# Design review: an antibody Fv against IS222

The target is IS222, an IS3-family protein from Pasteurellaceae, possibly a single domain of it: MVKLFTPEYKKQCVDMVLEGKHSVTQVCKMMRVSQSALNRWRRQFLAEQQGITPTAPAISAEQREIQRLRAENEQLRSDNALLKKVSAFLLEKS

The starting antibody Fv: VH: QVQLQESGPGLVKPSQTLSLTCSFSGFSLTTFGVGVGWIRQPSGKGLEWLAHINSNDVKYYNPSLKSRLTISKDTSKNQVSLKITSVTAADTAVYFCAHLDALVNSFSYWGQGTLVTVSS VL: DIQMTQSTSSLSASVGDRVTITCRASQSVILDLNWYQQKPGKAVKLLIYYTDYLQSGVPSRFSGSGSGTDYTLTISSLQQEDFATYFCQQGDDYPWTFGQGTKLEIK

The site is mostly helical, with a loop from G20 to S23. Binder residues are marked heavy or light, all others belong to the target, and numbering is sequential along each chain. Heavy L103 sits among target L18, R42, F45 and L46, while light D32 and light D52 pair with target R42 and R43, respectively. All structures here are predicted, and every binding outcome is computed from them rather than measured.

Each mutant is compared with the reference, the best design up to that point.

## 1. Light D32T and light Y50M

This double mutant is predicted to be affinity-lowering and is set aside. In the reference, light D32 forms a salt bridge with R42, and light Y50 hydrogen-bonds to N39 while lying against R42 and R43. The mutant cannot be placed reliably. Losing the charge, the ring or both could be responsible.

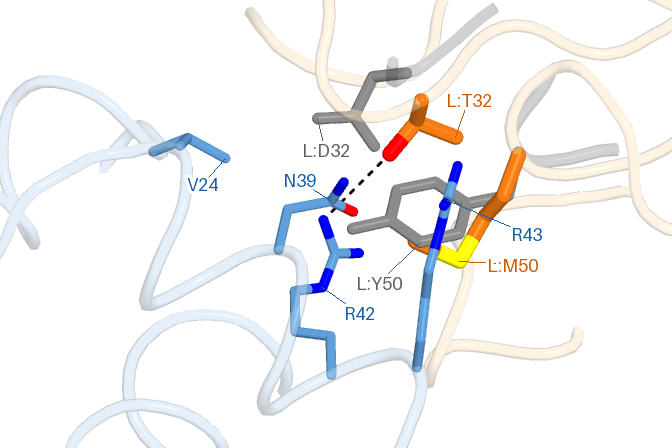
Light Y50M and light D32T near target V24, N39, R42 and R43, with old side chains gray, new ones orange and target residues blue. Only one of the repeated predictions is pictured each time, with dashes for its possible hydrogen bonds; the text counts only contacts that most of the models share.

## 2. Light D92N

Under light D92N, predicted affinity goes up, and the mutation is kept. The aspartate in CDR-L3 only grazes S23, V24 and T25, whereas asparagine hydrogen-bonds to T25. Light D93 and light Y94 also engage S23, though heavy Y60 loses its bond to the G20 backbone. A neutral amide, able to donate hydrogen bonds, may suit this uncharged patch better.

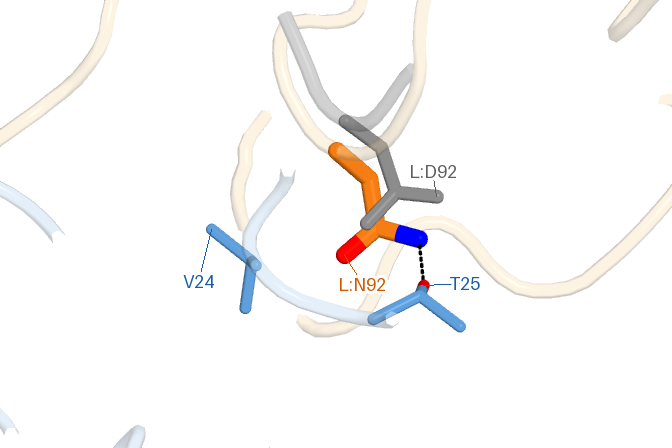
Light D92N beside target V24 and T25.

## 3. Heavy V104D

Heavy V104D appears to impair modelled binding severely and is dropped. The valine in CDR-H3 makes only slight contact with R42 and L46, and the mutant has no dependable placement. Despite the nearby arginine, a carboxylate may be costly to strip of water beside L46.

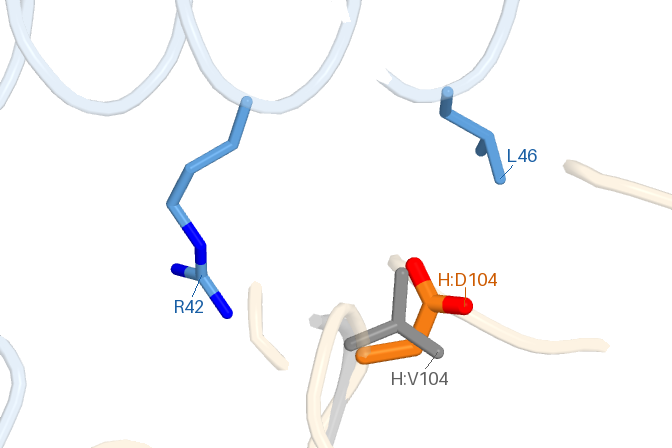
Heavy V104D laid onto the reference pose, with target R42 and L46.

## 4. Light G91Q

With light G91Q, the complex is expected to form far less readily, so glycine stays. This CDR-L3 residue just brushes V24, and the mutant's binding geometry is uncertain. The loop may lack room for glutamine or need a backbone shape that favors glycine.

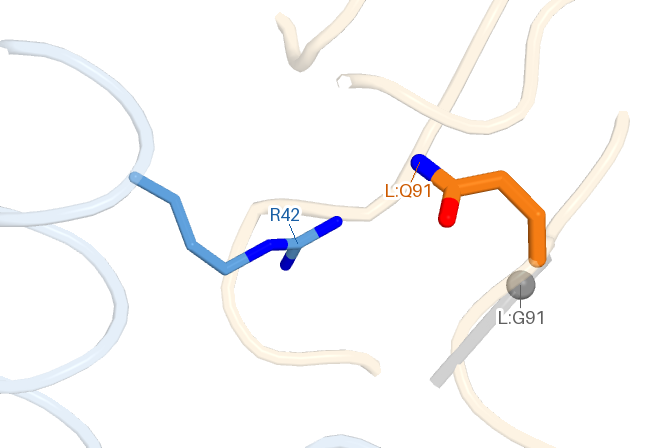
Light G91Q near target R42.

## 5. Heavy Y60N

Heavy Y60N is predicted to be strongly affinity-enhancing and joins light D92N in the reference. The CDR-H2 tyrosine by now only skims G20, K21 and Q26. Asparagine hydrogen-bonds to the G20 backbone, which suggests that a shorter polar side chain fits better against the target loop.

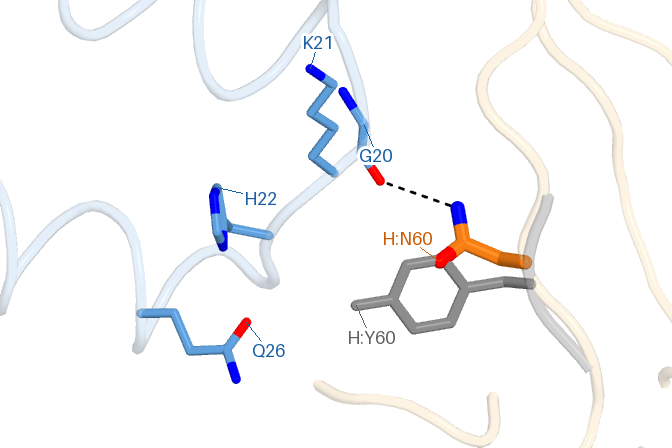
Heavy Y60N with target G20, K21, H22 and Q26.

## 6. Heavy A102T and light Y50S

Under these mutations, computed affinity holds steady, and neither is kept. Heavy T102 retains the alanine's contact with L18 and adds a hydrogen bond to its backbone. Light S50 gives up the tyrosine's bond to N39 and its packing against R42 and R43, but gains a side-chain bond to R43. Gains and losses may cancel.

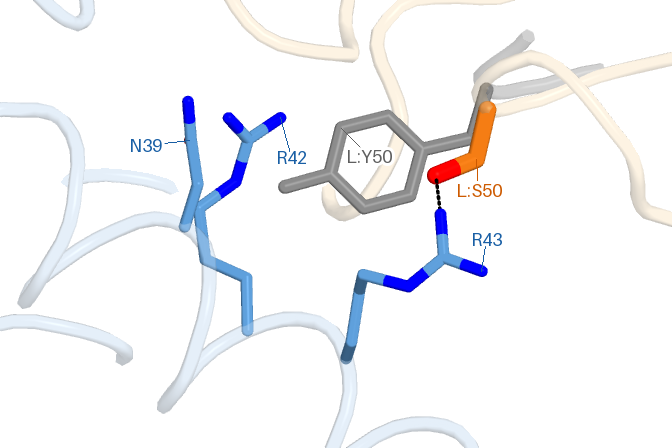
Light Y50S with target N39, R42 and R43.

## 7. Light D32R and light N92R

This pair appears to impair predicted binding greatly and is discarded. Light D32 pairs with R42 in the reference, while light N92 now lies only loosely against S23 to T25 and Q35. No trustworthy pose emerges for the mutant. Repulsion between light R32 and target R42 is plausible, but the mutations cannot be judged separately.

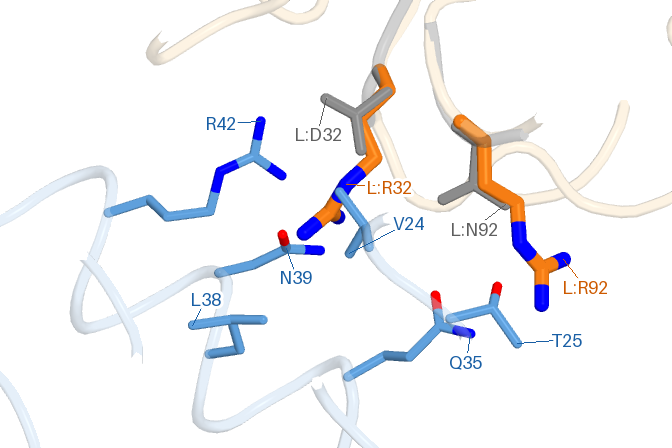
Light D32R and light N92R laid onto the reference pose, with target V24, T25, Q35, L38, N39 and R42.

## 8. Heavy L103F

With heavy L103F, the modelled complex forms far less readily, and leucine stays. Phenylalanine keeps the contacts with L18, R42, F45 and L46 and even reaches V14. However, heavy F32 loses contact with D15, and heavy A102 with L18. The larger ring may wedge its neighbors away from the target.

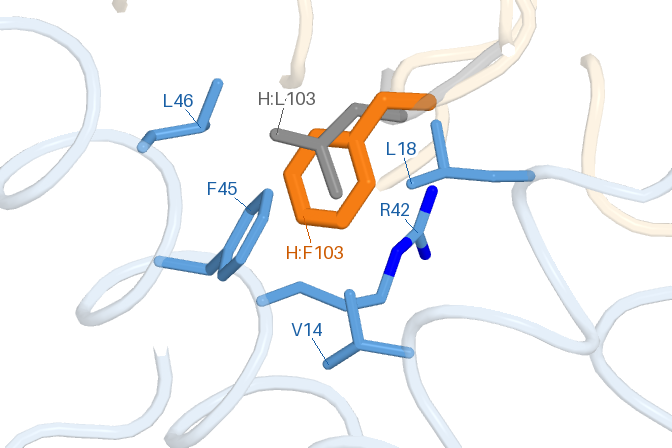
Heavy L103F among target V14, L18, R42, F45 and L46.

## 9. Heavy G33T and heavy V104L

This mutant is computed to be strongly affinity-lowering and is not kept. Both positions gain packing, heavy T33 against L18 and heavy L104 against L46. Yet heavy F32 and heavy A102 again lose D15 and L18, and light Y50 loses its backbone bond to R43. Added bulk at either position may disturb the surrounding fit.

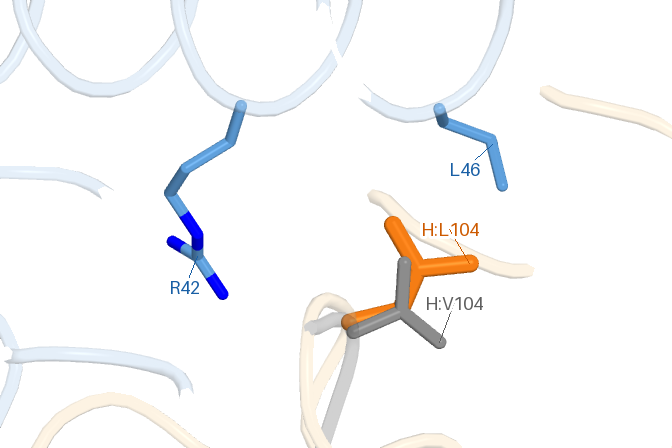
Heavy V104L beside target R42 and L46.

## 10. Light I30G and light N92M

Under this pair, predicted affinity rises, and both enter the reference. Glycine largely surrenders the contacts of light I30 with Q35 and N39. Light M92, unlike the loosely held asparagine, rests against V24, T25 and Q35 and makes a backbone-to-backbone hydrogen bond with V24. Light L31 also settles onto N39 and R43. Trimming one side chain may make room for the other, though neither is tested alone here.

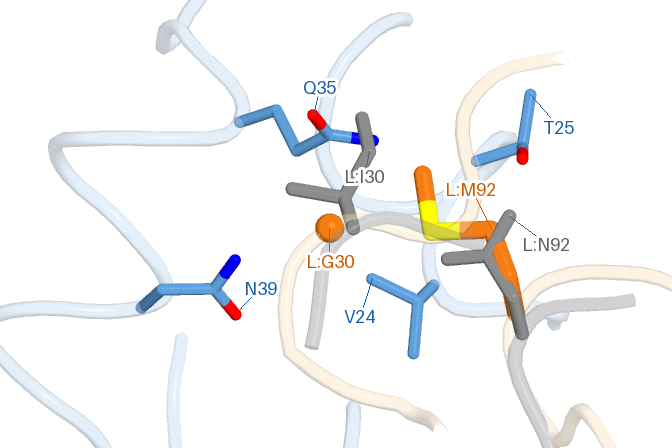
Light N92M and light I30G with target V24, T25, Q35 and N39.

## 11. Light L31D

Light L31D appears to leave modelled binding unchanged, and the reference stands. Aspartate in CDR-L1 keeps the contact with N39 and replaces the leucine's packing against R43 with a salt bridge. The charge pair may only repay the cost of lost packing and desolvation.

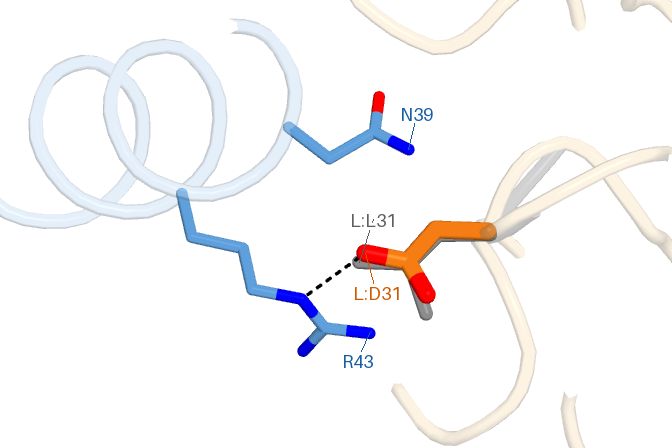
Light L31D beside target N39 and R43.

## 12. Light D93L

With light D93L, the complex is expected to form about as readily, and the mutation is not adopted. Leucine loses the aspartate's hydrogen bond to S23, but the backbone of light Y94 gains one to the same serine, which may compensate.

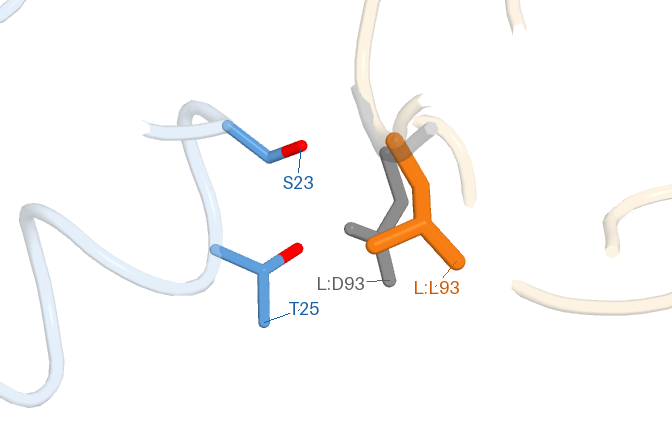
Light D93L near target S23 and T25.

## 13. Light D52E and light M92H

This mutant is predicted to be affinity-preserving, leaving the reference as it is. Light E52 maintains the salt bridge with R43. Light H92 keeps the V24 contacts and hydrogen-bonds to T25 and Q35, where methionine packs. Polar bonds seem able to stand in for packing here, at least in this combination.

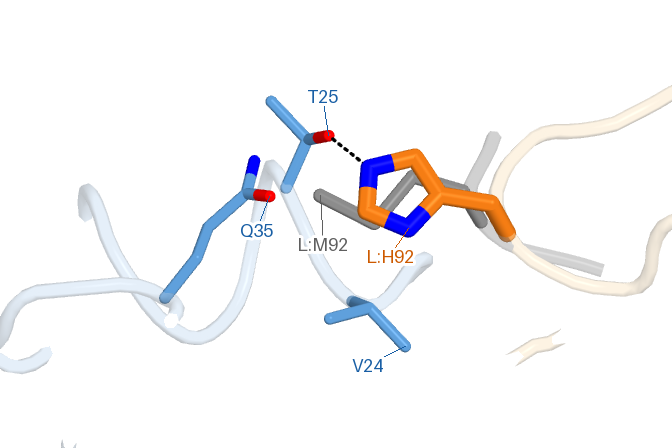
Light M92H with target V24, T25 and Q35.

## 14. Light D32Y

Under light D32Y, computed affinity falls sharply, so aspartate stays. Tyrosine cannot form the salt bridge with R42, and the mutant finds no convincing binding mode. As a single mutation, this is the clearest sign that the site favors a small acidic residue here.

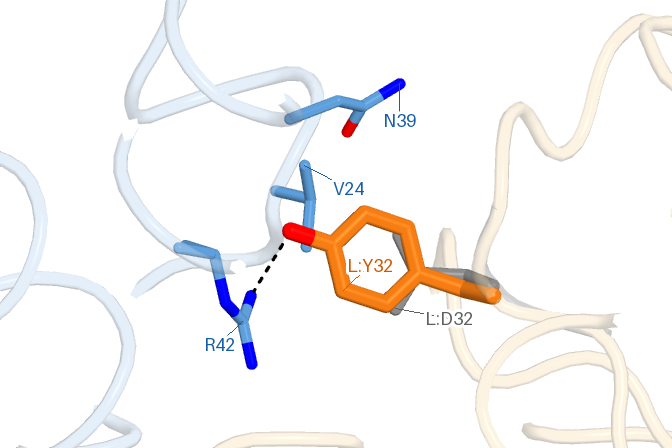
Light D32Y near target V24, N39 and R42.

## 15. Light G30L

Light G30L appears to impair predicted binding and is dropped. Leucine restores the Q35 packing and backbone bond to N39 seen with isoleucine. Despite further gains at light Y49 and light Y50, light L31 loses N39 and light M92 loses T25. A bulky residue here may compete with its neighbors for the same surface.

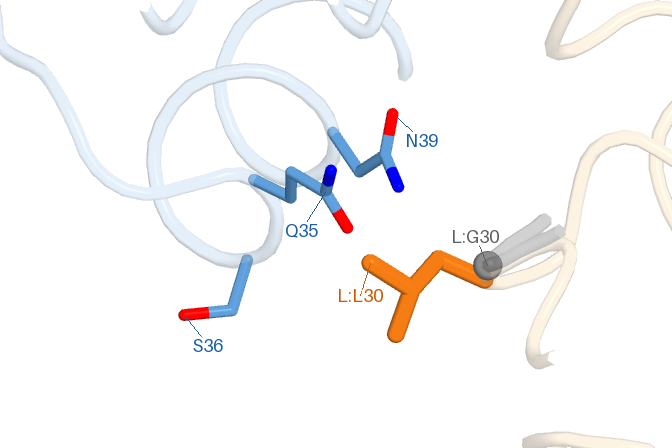
Light G30L with target Q35, S36 and N39.

## 16. Light L31H

With light L31H, the modelled complex forms much less readily, and leucine is retained. Histidine still touches N39 but loses R43. Across the interface, heavy F32 parts from D15 and E19, and heavy N56 from the E19 backbone. The rigid ring may shift how the whole Fv sits.

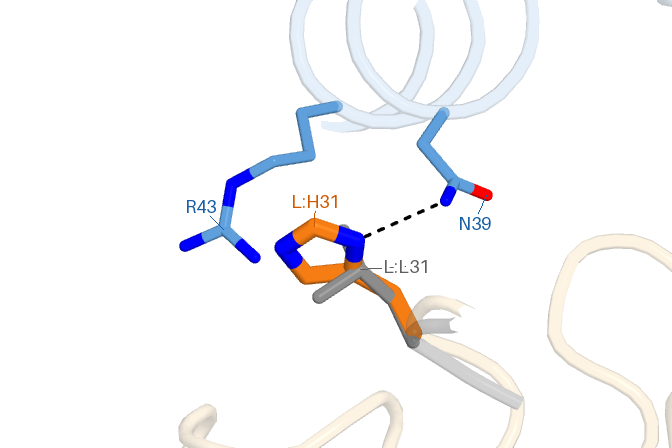
Light L31H beside target N39 and R43.

## 17. Light L31G

Light L31G is computed to be affinity-preserving and is not carried forward. Glycine makes no lasting target contact, but light Y50 gains a backbone bond to R43, and light M92 and light D93 engage T25. The leucine's packing thus seems dispensable, which points to poor fit as the problem with histidine.

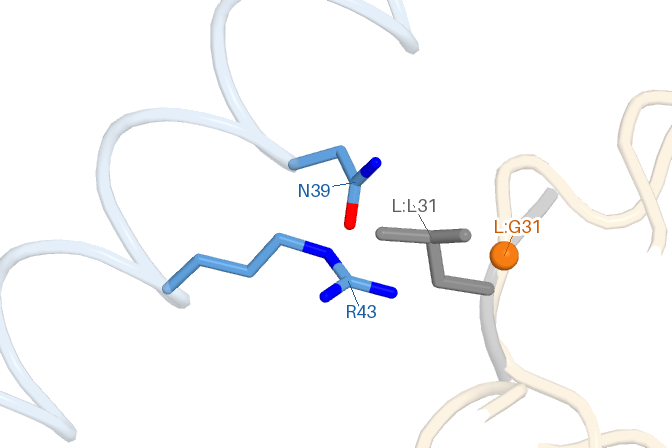
Light L31G beside target N39 and R43.

## The final design and what the target favors

The best design carries heavy Y60N, light I30G and light M92, which replaces the original aspartate by way of asparagine. It has a confidently modelled interface and is predicted to bind far better than the start.

Its sequences: VH: QVQLQESGPGLVKPSQTLSLTCSFSGFSLTTFGVGVGWIRQPSGKGLEWLAHINSNDVKNYNPSLKSRLTISKDTSKNQVSLKITSVTAADTAVYFCAHLDALVNSFSYWGQGTLVTVSS VL: DIQMTQSTSSLSASVGDRVTITCRASQSVGLDLNWYQQKPGKAVKLLIYYTDYLQSGVPSRFSGSGSGTDYTLTISSLQQEDFATYFCQQGMDYPWTFGQGTKLEIK

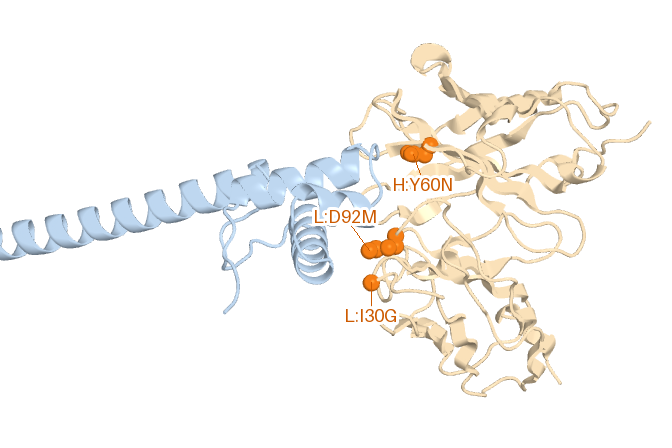
The final complex, with the target pale blue, the binder pale orange and side chains that differ from the start as orange spheres.

The predictions favor a compact hydrophobic center, with heavy L103 among target L18, R42, F45 and L46, flanked by heavy A102 and heavy V104. Heavy F32 extends the interface over D15, L18 and E19. The target arginines call for acidic partners: aspartate at light 32 for R42, and aspartate or probably glutamate at light 52 for R43.

Around this center, the models prefer a short polar residue at heavy 60 for the G20 backbone, and an uncharged residue at light 92 that reaches V24, T25 and Q35, paired with glycine at light 30. Light 31 accepts leucine, aspartate or glycine, and light 93 accepts aspartate or leucine.

The predictions disfavor replacing light D32, placing an acid at heavy 104 or histidine at light 31, enlarging heavy 103, light 30 or light 91, and enlarging heavy 33 and heavy 104 together. A new contact is worth little in these models when neighboring residues lose their hold on the target.